# An antibody Fv against Synechococcus PurS

The target is PurS, a subunit of the purine biosynthesis enzyme phosphoribosylformylglycinamidine synthase, from an unclassified Synechococcus.

Target sequence: MPRFKARVLVHLRPSVLDPAGEATRSAAARLGIEGLQRLRIGKAVEMELEAPDEQEARRRLELLSDRLLANPVIEDWSLELDKP

Starting antibody Fv: VH: QVQLTESGPGLVAPSQSLSITCTVSGFPLALFDIHWVRQPPGKGLEWLVVIWQNDDTDYNSALKSRLSISKDNSKSQVFLKMNSLQTDDTAMYYCARKRTLAYWGQGTTLTVSS VL: DIELTQSPATLSVTPGDSVSLSCRASQSIDVFLHWYQQKSHESPRLLIKYADALQSGIPSRFSGSGSGTDFTLSINSVETEDFGMYFCQQSYSSPFTFGGGTKLEIK

The predicted pose of the binder on its target:
């Protein structure tokens, strides 16, 4: 059975406040990092999955992402799926 | 802030070719799949094609010989091309992001008429 | 291709009524069934994803159920803004086909 490598990026929707991101942006300014206008923090979930084909891999990973990995109220996700 | 906007020629003669552009903003195109869906006047929705984040494509089998999709990630644009247009290709054409189509463009009308 | 059959074709109701719309798939699509609303001159709006998950921003009077081949969209106490077309779509296997739609109209 083919083994797929995948990465799911989970991030707050643009309209949702990100206090950790703003705190990090402020700290960067105190370090002398100039010009940061916006900083948003998310998570990357790296996975390996055995599935019979790419369509089944996408079905499973999209369901996992939408039901478990992302908070549906405040977050979006994207899937990067590599060919085996 | 996620936006998709379709643009196309509006009116095209039969047997000609169509090129419609979906311009996206508020997200990196390279990370998301983009779908095209059309709707003839007064009729239902017909799924046409997807381009996946890895550039793989799946086409509606009935239209595959006439359709092609491509994208330019640096311009945040997805391109739909359709050859051999006939009057029954008259429809509203939408682009949408992700397999669960939560974000749709407003659509662009194509009329195929002599 | 997976065919989706929506019934009824038209539902005439009075605001305040509760209704159910049916979508039947020609083969099992597991939970890969999504519901959309479309009002005149508008793009479709996603209501329910993966059979039963309410999309963010959609009123809680909408709910979905089913798996396999039989799916239901329910609207508890229809409001005047709910009239329009409703489509189901499967994302189990390409082509990702839509149903023919159900028109919800005022009685």
């Amino acid at each position: 059975m083919p083994r797929f490598k995948a990465r799911v990026l989970v991030h707050l929707r643009p309209s949702v406040l990100d206090p950790a991101g703003e705190a990090t942006r402020s700290a960067a300014a105190r370090l002398g990092i100039e010009g940061l206008q916006r900083l948003r923090i998310g998570k990357a979930v790296e996975m390996e999955l055995e599935a019979p084909d790419e369509q089944e891999a996408r079905r499973r990973l999209e369901l996992l992402s939408d039901r478990l990995l992302a908070n549906p109220v405040i977050e979006d996700w994207s899937l990067e799926l590599d060919k085996p | 802030q996620v936006q998709l906007t379709e643009s196309g020629p509006g009116l095209v003669a039969p047997s000609q070719s169509l090129s419609i552009t979906c311009t996206v903003s508020g997200f990196p195109l390279a990370l998301f799949d983009i779908h095209w869906v059309r709707q003839p006047p007064g009729k239902g929705l017909e799924w046409l094609v997807v381009i996946w984040q890895n550039d793989d494509t799946d086409y509606n089998s009935a239209l595959k010989s006439r359709l092609s999709i491509s994208k330019d990630n640096s311009k945040s644009q997805v391109f739909l091309k359709m050859n051999s247009l006939q009057t029954d290709d008259t429809a509203m054409y939408y682009c949408a992001r992700k397999r669960t189509l939560a974000y749709w463009g407003q659509g662009t009308t194509l009329t195929v008429s002599s | 291709d997976i065919e989706l059959t929506q019934s009824p074709a038209t539902l005439s109701v009075t605001p305040g009524d509760s209704v159910s719309l049916s979508c039947r798939a020609s083969q099992s699509i597991d939970v890969f069934l999504h519901w959309y609303q479309q009002k005149s001159h508008e793009s479709p709006r996603l209501l329910i994803k993966y059979a039963d998950a309410l999309q963010s921003g959609i009123p809680s009077r909408f709910s979905g159920s089913g798996s396999g081949t039989d799916f239901t969209l329910s609207i508890n106490s229809v409001e005047t803004e709910d009239f329009g077309m409703y489509f189901c779509q499967q994302s189990y296997s390409s082509p990702f086909t839509f149903g023919g739609g159900t028109k919800l109209e005022i009685k």

The site spans a helix (Glu54 to Arg67), neighbouring strands (His11 and Asp76 to Leu81) and loop residues including Arg13, Val73 and Lys83. Numbering is sequential along each chain. Antibody residues are marked heavy-chain or light-chain, and their contact partners belong to the target. All structures and outcomes reflect a prediction model's view of the interface, not laboratory measurement. Each variant is built on and compared with the running best, initially the starting Fv.

## The strands and the helix face

Variant 1 combines heavy-chain Arg97→Asn and light-chain Ser91→Tyr. The verdict is a predicted loss. In CDR-H3, neutral Asn gives up Arg's salt bridge to Asp76, and heavy-chain Lys98 loses its hydrogen bond to the Trp77 backbone. Light-chain position 91 makes no stable contact in either form.

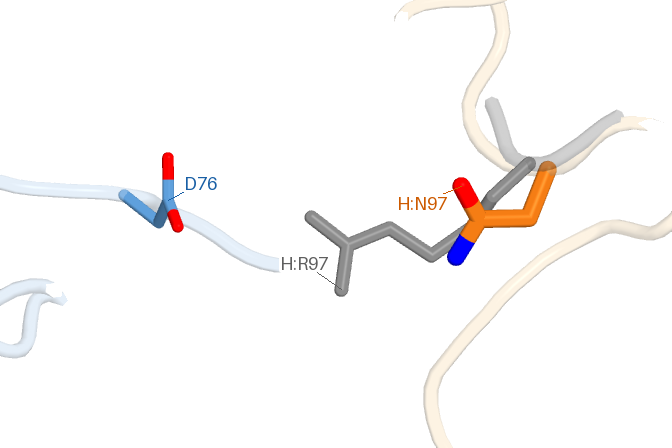
Heavy-chain Arg97→Asn beside target Asp76, with the old side chain gray, the new one orange and target residues blue. Here and below, any dashes link polar atoms that lie close in one sampled model; some don't hold up in repeat predictions, and the text doesn't count them.

Introducing heavy-chain Leu31→Val and Phe32→Trp with light-chain Tyr50→His (variant 2) is predicted to lower binding. Val keeps the Glu80 contact, and Trp adds Trp77 to Phe's contact with Ser78. His hydrogen-bonds to Glu62 and Asp66 but lacks Tyr's backbone hydrogen bond to Arg67. Light-chain Asp52 also loses its salt bridge to Arg67, so releasing this arginine may outweigh the additions.

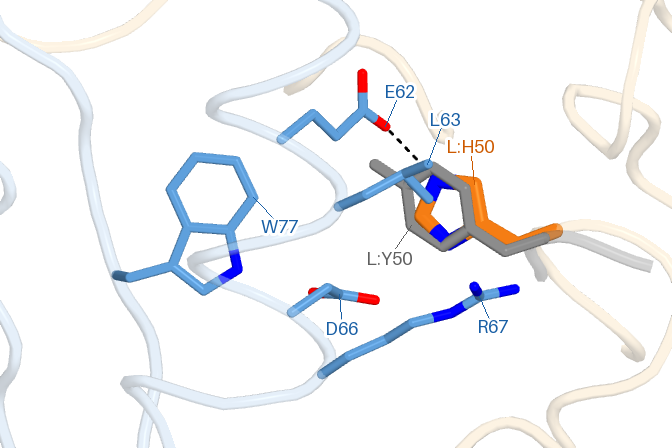
Light-chain Tyr50→His with target Glu62, Leu63, Asp66 and Arg67.

For variant 3, heavy-chain Leu31→His and Arg99→Asp with light-chain Phe32→Asp, predicted affinity declines sharply from the running best. His only grazes Glu80. Heavy-chain Asp99 forfeits the salt bridge to Glu62 and plausibly repels it. Light-chain Asp32 pairs with Arg59 but leaves Leu63, and hydrogen bonds to the Trp77 and Leu81 backbone disappear.

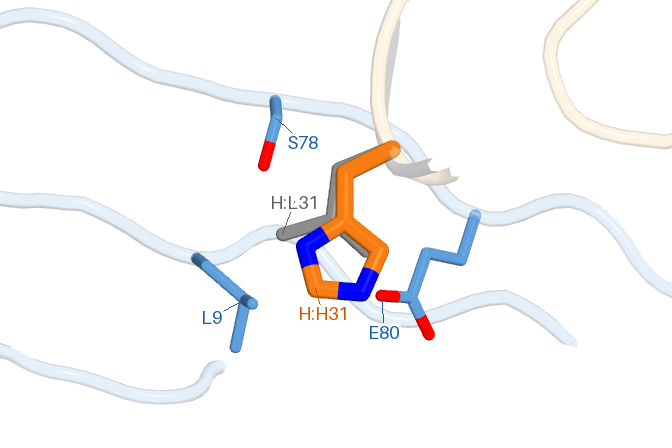
Heavy-chain Leu31→His with target Leu9, Ser78 and Glu80.

## The CDR-H2 contacts and their surroundings

Variant 4 carries heavy-chain Asp56→Tyr with light-chain Val31→Leu and Ser56→Asp. The prediction is a loss. Tyr replaces a salt bridge to Lys83, and an unfavorable approach to Glu54, with packing against both. Leu loses Val's contact with Leu63. Light-chain Asp56 gains a salt bridge to Arg13, apparently too little to compensate.

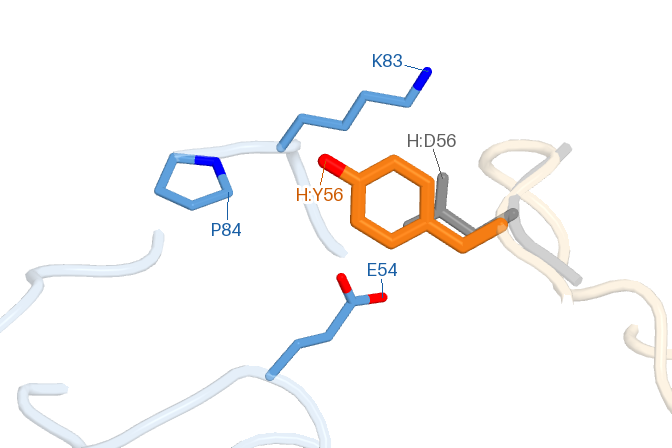
Heavy-chain Asp56→Tyr with target Glu54 and Lys83.

Heavy-chain Trp52→Phe with light-chain Ser93→Val (variant 5) is expected to weaken binding. Phe still lies against Arg58, and Val, like Ser, only skims Gln55 and Arg59. The contacts do not explain the result, although a smaller ring may cover arginine less well.

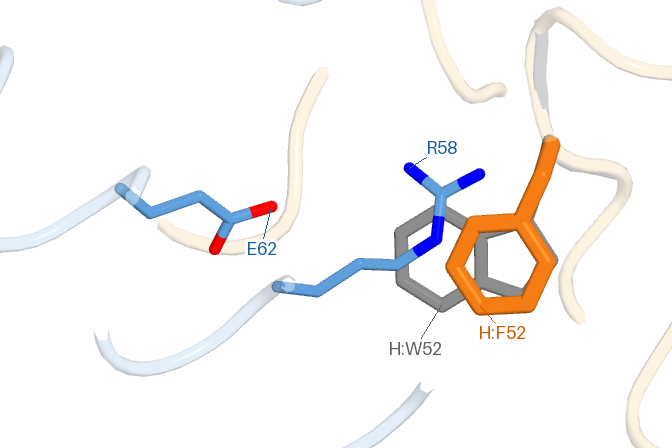
Heavy-chain Trp52→Phe with target Arg58 and Glu62.

With heavy-chain Asn54→Tyr and Lys98→Phe (variant 6), computed affinity falls below the running best. Asn's hydrogen bond to Glu54 and Lys's to the Trp77 backbone are lost, and neither ring finds substantial packing. Heavy-chain Gln53 also stops hydrogen-bonding to Arg58. These positions seem better suited to flexible polar side chains.

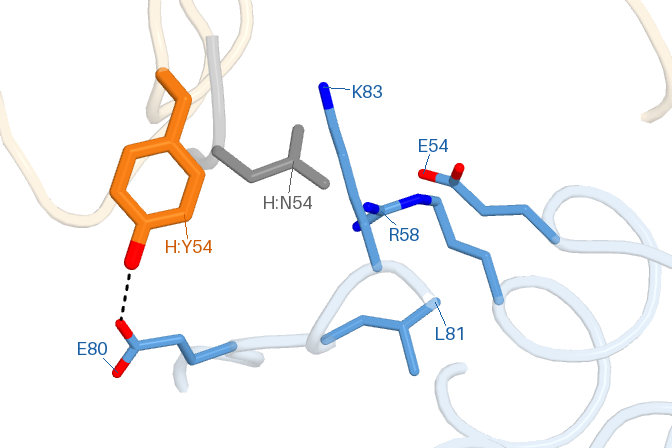
Heavy-chain Asn54→Tyr with target Glu54, Arg58, Glu80, Leu81 and Lys83.

Variant 7 pairs heavy-chain Phe32→Trp with light-chain Phe32→Leu. The verdict is a large predicted loss. Trp extends from Ser78 to His11 and Trp77, whereas Leu keeps Arg59 but no longer reaches Leu63. Poorer coverage of the helix may contribute, but the contacts hardly account for so large a drop.

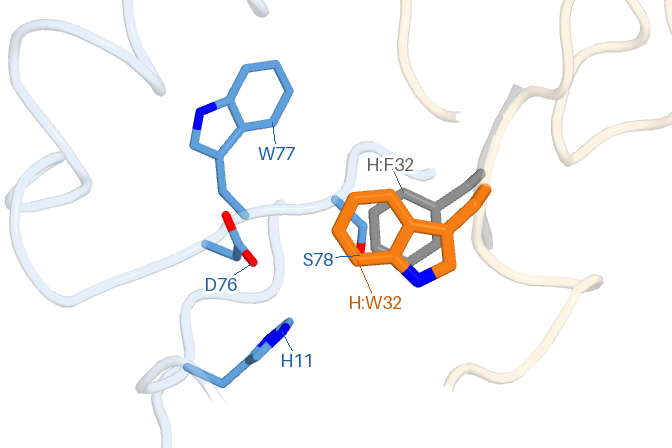
Heavy-chain Phe32→Trp with target His11, Asp76, Trp77 and Ser78.

Introducing heavy-chain Trp52→Gly and Gln53→Glu with light-chain Phe32→Asn (variant 8) is predicted to lower binding greatly. The complex cannot be placed reliably, so the new contacts are unknown. Removing the rings that rest on Arg58, Arg59 and Leu63 is a plausible cause.

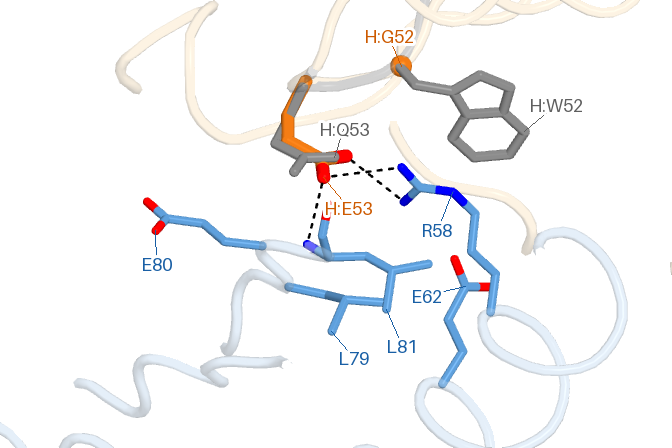
Heavy-chain Gln53→Glu and Trp52→Gly with target Arg58, Glu62, Leu79, Glu80 and Leu81.

## The charged residues along the helix

For variant 9, heavy-chain Tyr103→Val with light-chain Phe32→Glu and Tyr50→Leu, predicted affinity stays about level with the running best. Glu leaves Leu63 but forms a salt bridge to Arg59, perhaps with better geometry than the shorter Asp achieved. Leu reproduces Tyr's contacts with Leu63, Asp66 and Arg67. Val gives up only marginal contact with Arg13 and Asp76. The mutations are not carried forward.

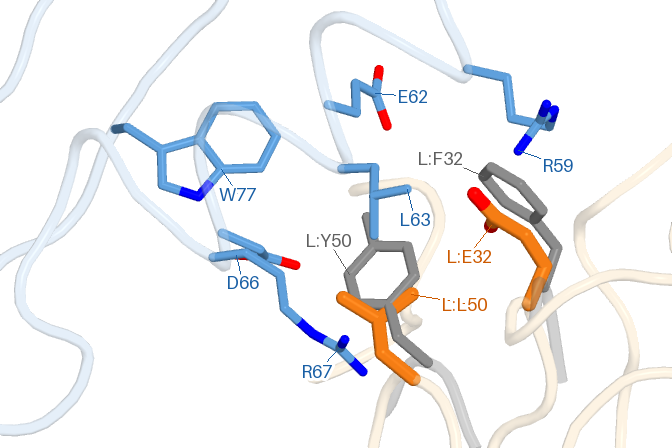
Light-chain Tyr50→Leu and Phe32→Glu with target Arg59, Glu62, Leu63, Asp66 and Arg67.

Variant 10 combines heavy-chain Gln53→Glu and Asp56→Gly with light-chain Phe96→Tyr. The verdict is a predicted gain. Glu turns a hydrogen bond to Arg58 into a salt bridge, adds packing on Leu79 and keeps the Glu80 and Leu81 contacts. Gly removes a negative charge near Glu54 at the cost of the Lys83 salt bridge. Light-chain position 96 makes no stable contact. All three mutations enter the running best. Glu53 also appeared in variant 8, which suggests that its companions caused that decline.

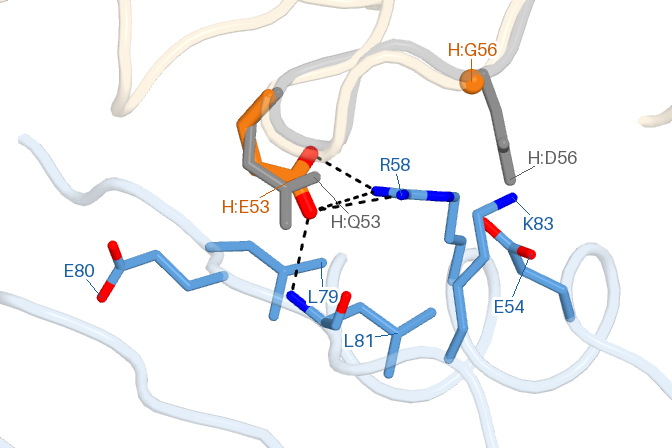
Heavy-chain Gln53→Glu and Asp56→Gly with target Glu54, Arg58, Leu79, Glu80, Leu81 and Lys83.

Heavy-chain Gly56→Asp, Arg97→Asn and Tyr103→Phe (variant 11) are expected to leave binding essentially intact. Asp restores both the attraction to Lys83 and the repulsion from Glu54, which may cancel. Phe drops only marginal contacts. Asn again loses the Asp76 salt bridge, so that bridge appears dispensable here and may not explain variant 1. The running best is unchanged.

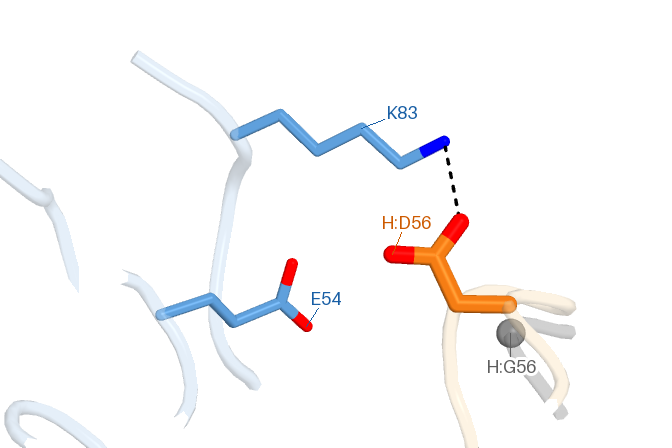
Heavy-chain Gly56→Asp with target Glu54 and Lys83.

With light-chain Tyr50→Met and Ser94→Gly (variant 12), modelled affinity declines from the running best. There, Tyr hydrogen-bonds to Glu62 and packs against Leu63 and Asp66. Met retains only Leu63 and adds a backbone hydrogen bond to Arg67, while light-chain Val31 and Phe32 lose Leu63. Gly, like Ser, only brushes Gln55. Looser packing around the helix is a likely explanation.

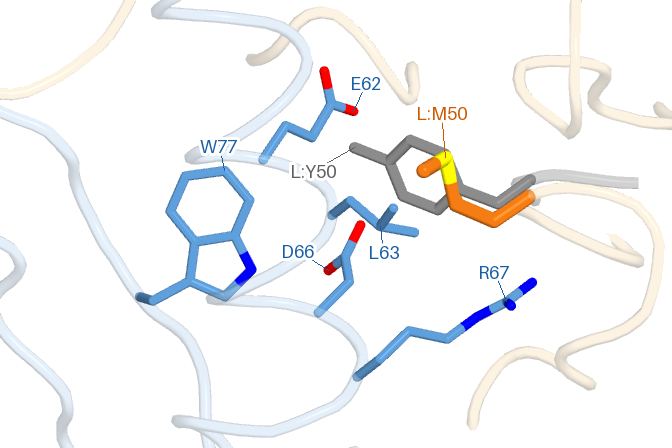
Light-chain Tyr50→Met with target Glu62, Leu63, Asp66 and Arg67.

## The CDR-H3 contacts and the rim of the site

Variant 13 carries heavy-chain Arg99→Ile and light-chain Tyr96→Trp. The prediction is a loss. Ile touches Glu62 but cannot replace Arg's salt bridge, probably leaving the carboxylate short of a polar partner. Trp, like Tyr, makes no stable target contact.

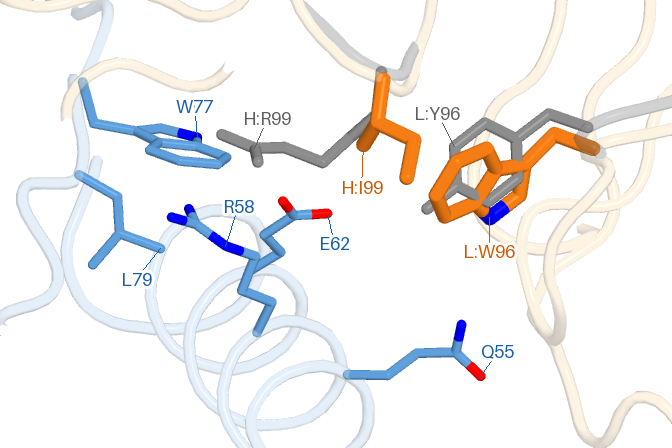
Heavy-chain Arg99→Ile and light-chain Tyr96→Trp with target Gln55, Arg58, Glu62, Trp77 and Leu79.

Introducing heavy-chain Arg99→Thr and Tyr103→Thr (variant 14) is predicted to raise binding. Thr99 exchanges the Glu62 salt bridge for a hydrogen bond, and Thr103 withdraws from marginal contacts with Arg13 and Asp76. A compact hydroxyl may satisfy Glu62 without bringing positive charge near the helix's arginines, although neither mutation is tested alone. Both are carried forward.

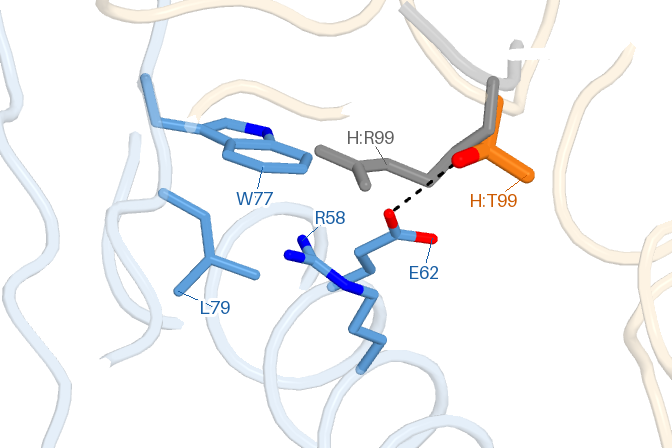
Heavy-chain Arg99→Thr with target Arg58, Glu62, Trp77 and Leu79.

For variant 15, heavy-chain Phe32→Met with light-chain Gln55→His and Ser56→Trp, predicted affinity improves on the running best. Trp replaces Ser's hydrogen bond to Arg13 with packing on Arg13 and Val73, a surface that suits a broad ring. Met gives up Trp77 and Ser78, but heavy-chain Phe27 now contacts His11 and Ser78, perhaps using the vacated room. Light-chain position 55 has no stable contact. All three mutations are retained.

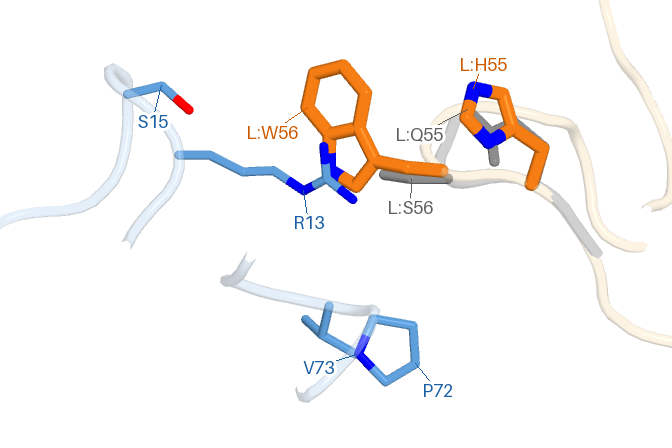
Light-chain Ser56→Trp and Gln55→His with target Arg13, Ser15, Pro72 and Val73.

Variant 16 pairs heavy-chain Leu31→Phe with heavy-chain Gly56→Ile. The verdict is a predicted loss. Phe trades Leu's contact with Glu80 for Leu9, and Ile packs against Lys83, which Gly only grazed. As with Tyr in variant 4, bulk beside Lys83 brings no evident benefit, though either mutation could be responsible.

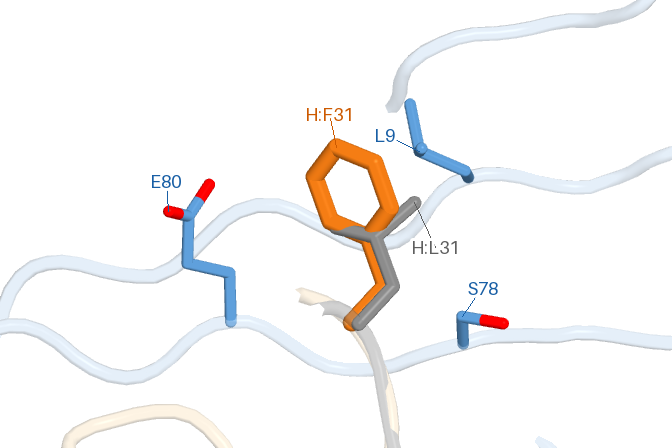
Heavy-chain Leu31→Phe with target Leu9, Ser78 and Glu80.

Heavy-chain Asp55→Leu and Thr99→Val (variant 17) are expected to weaken binding. Leu loses only a faint contact with Lys83. Val resembles Thr in shape and still touches Glu62, but cannot hydrogen-bond to it. Together with variant 13, this suggests that the polar group matters.

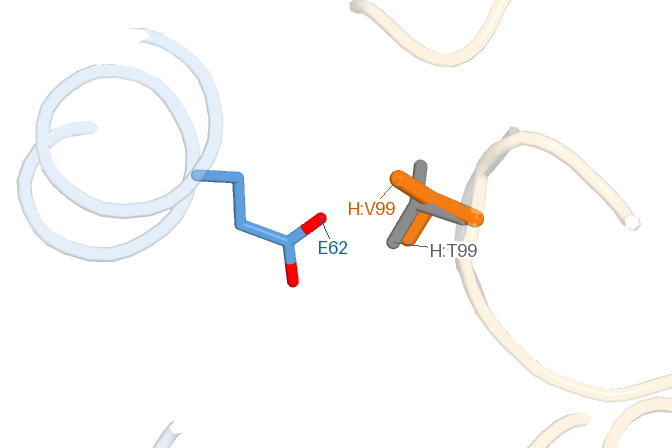
Heavy-chain Thr99→Val beside target Glu62.

## The whole interface

The best design is variant 15, which has a confidently modelled interface and is predicted to bind far better than the start. It carries heavy-chain Phe32→Met, Gln53→Glu, Asp56→Gly, Arg99→Thr and Tyr103→Thr, with light-chain Gln55→His, Ser56→Trp and Phe96→Tyr.

Final sequence: VH: QVQLTESGPGLVAPSQSLSITCTVSGFPLALMDIHWVRQPPGKGLEWLVVIWENDGTDYNSALKSRLSISKDNSKSQVFLKMNSLQTDDTAMYYCARKTTLATWGQGTTLTVSS VL: DIELTQSPATLSVTPGDSVSLSCRASQSIDVFLHWYQQKSHESPRLLIKYADALHWGIPSRFSGSGSGTDFTLSINSVETEDFGMYFCQQSYSSPYTFGGGTKLEIK

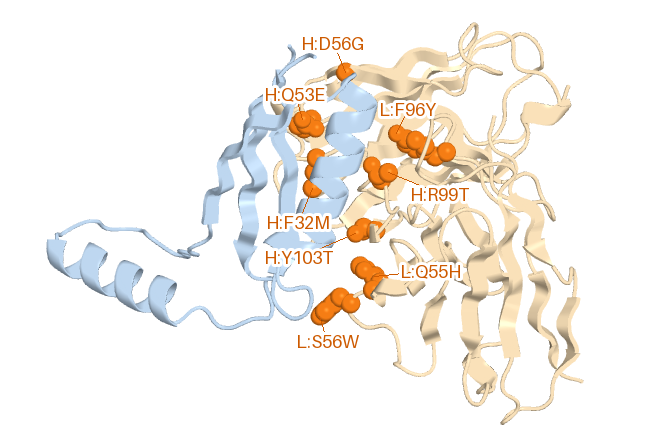
The final complex, with the target pale blue, the antibody pale orange and side chains that differ from the start as orange spheres.

Because mutations arrive in groups, the preferences at individual positions are inferences. Around Arg58, the predictions favor a large ring at heavy-chain 52, an acid at 53 and a small polar side chain at 54, with the latter two also hydrogen-bonding to the Leu81 backbone. Glu62 appears to want a hydrogen-bond donor at heavy-chain 99, preferably Thr. Along the strands, heavy-chain Phe27 and Leu31 supply packing, and Lys98 engages Asp76 and Trp77.

On the rest of the helix, the predictions favor light-chain Val31, Phe32 and Tyr50 around Leu63, with light-chain Lys49 paired to Asp66 and Asp52 to Arg67. Glu at light-chain 32 and Leu at 50 are tolerated in combination. At the rim, an aromatic at light-chain 56 suits Arg13 and Val73.

The predictions disfavor acidic or purely hydrophobic side chains at heavy-chain 99, smaller residues at 52, rings at 54 and 98, and bulk at heavy-chain 32 and 56. Above all, they disfavor designs that strip aromatic cover from Arg58, Arg59 and Leu63 together.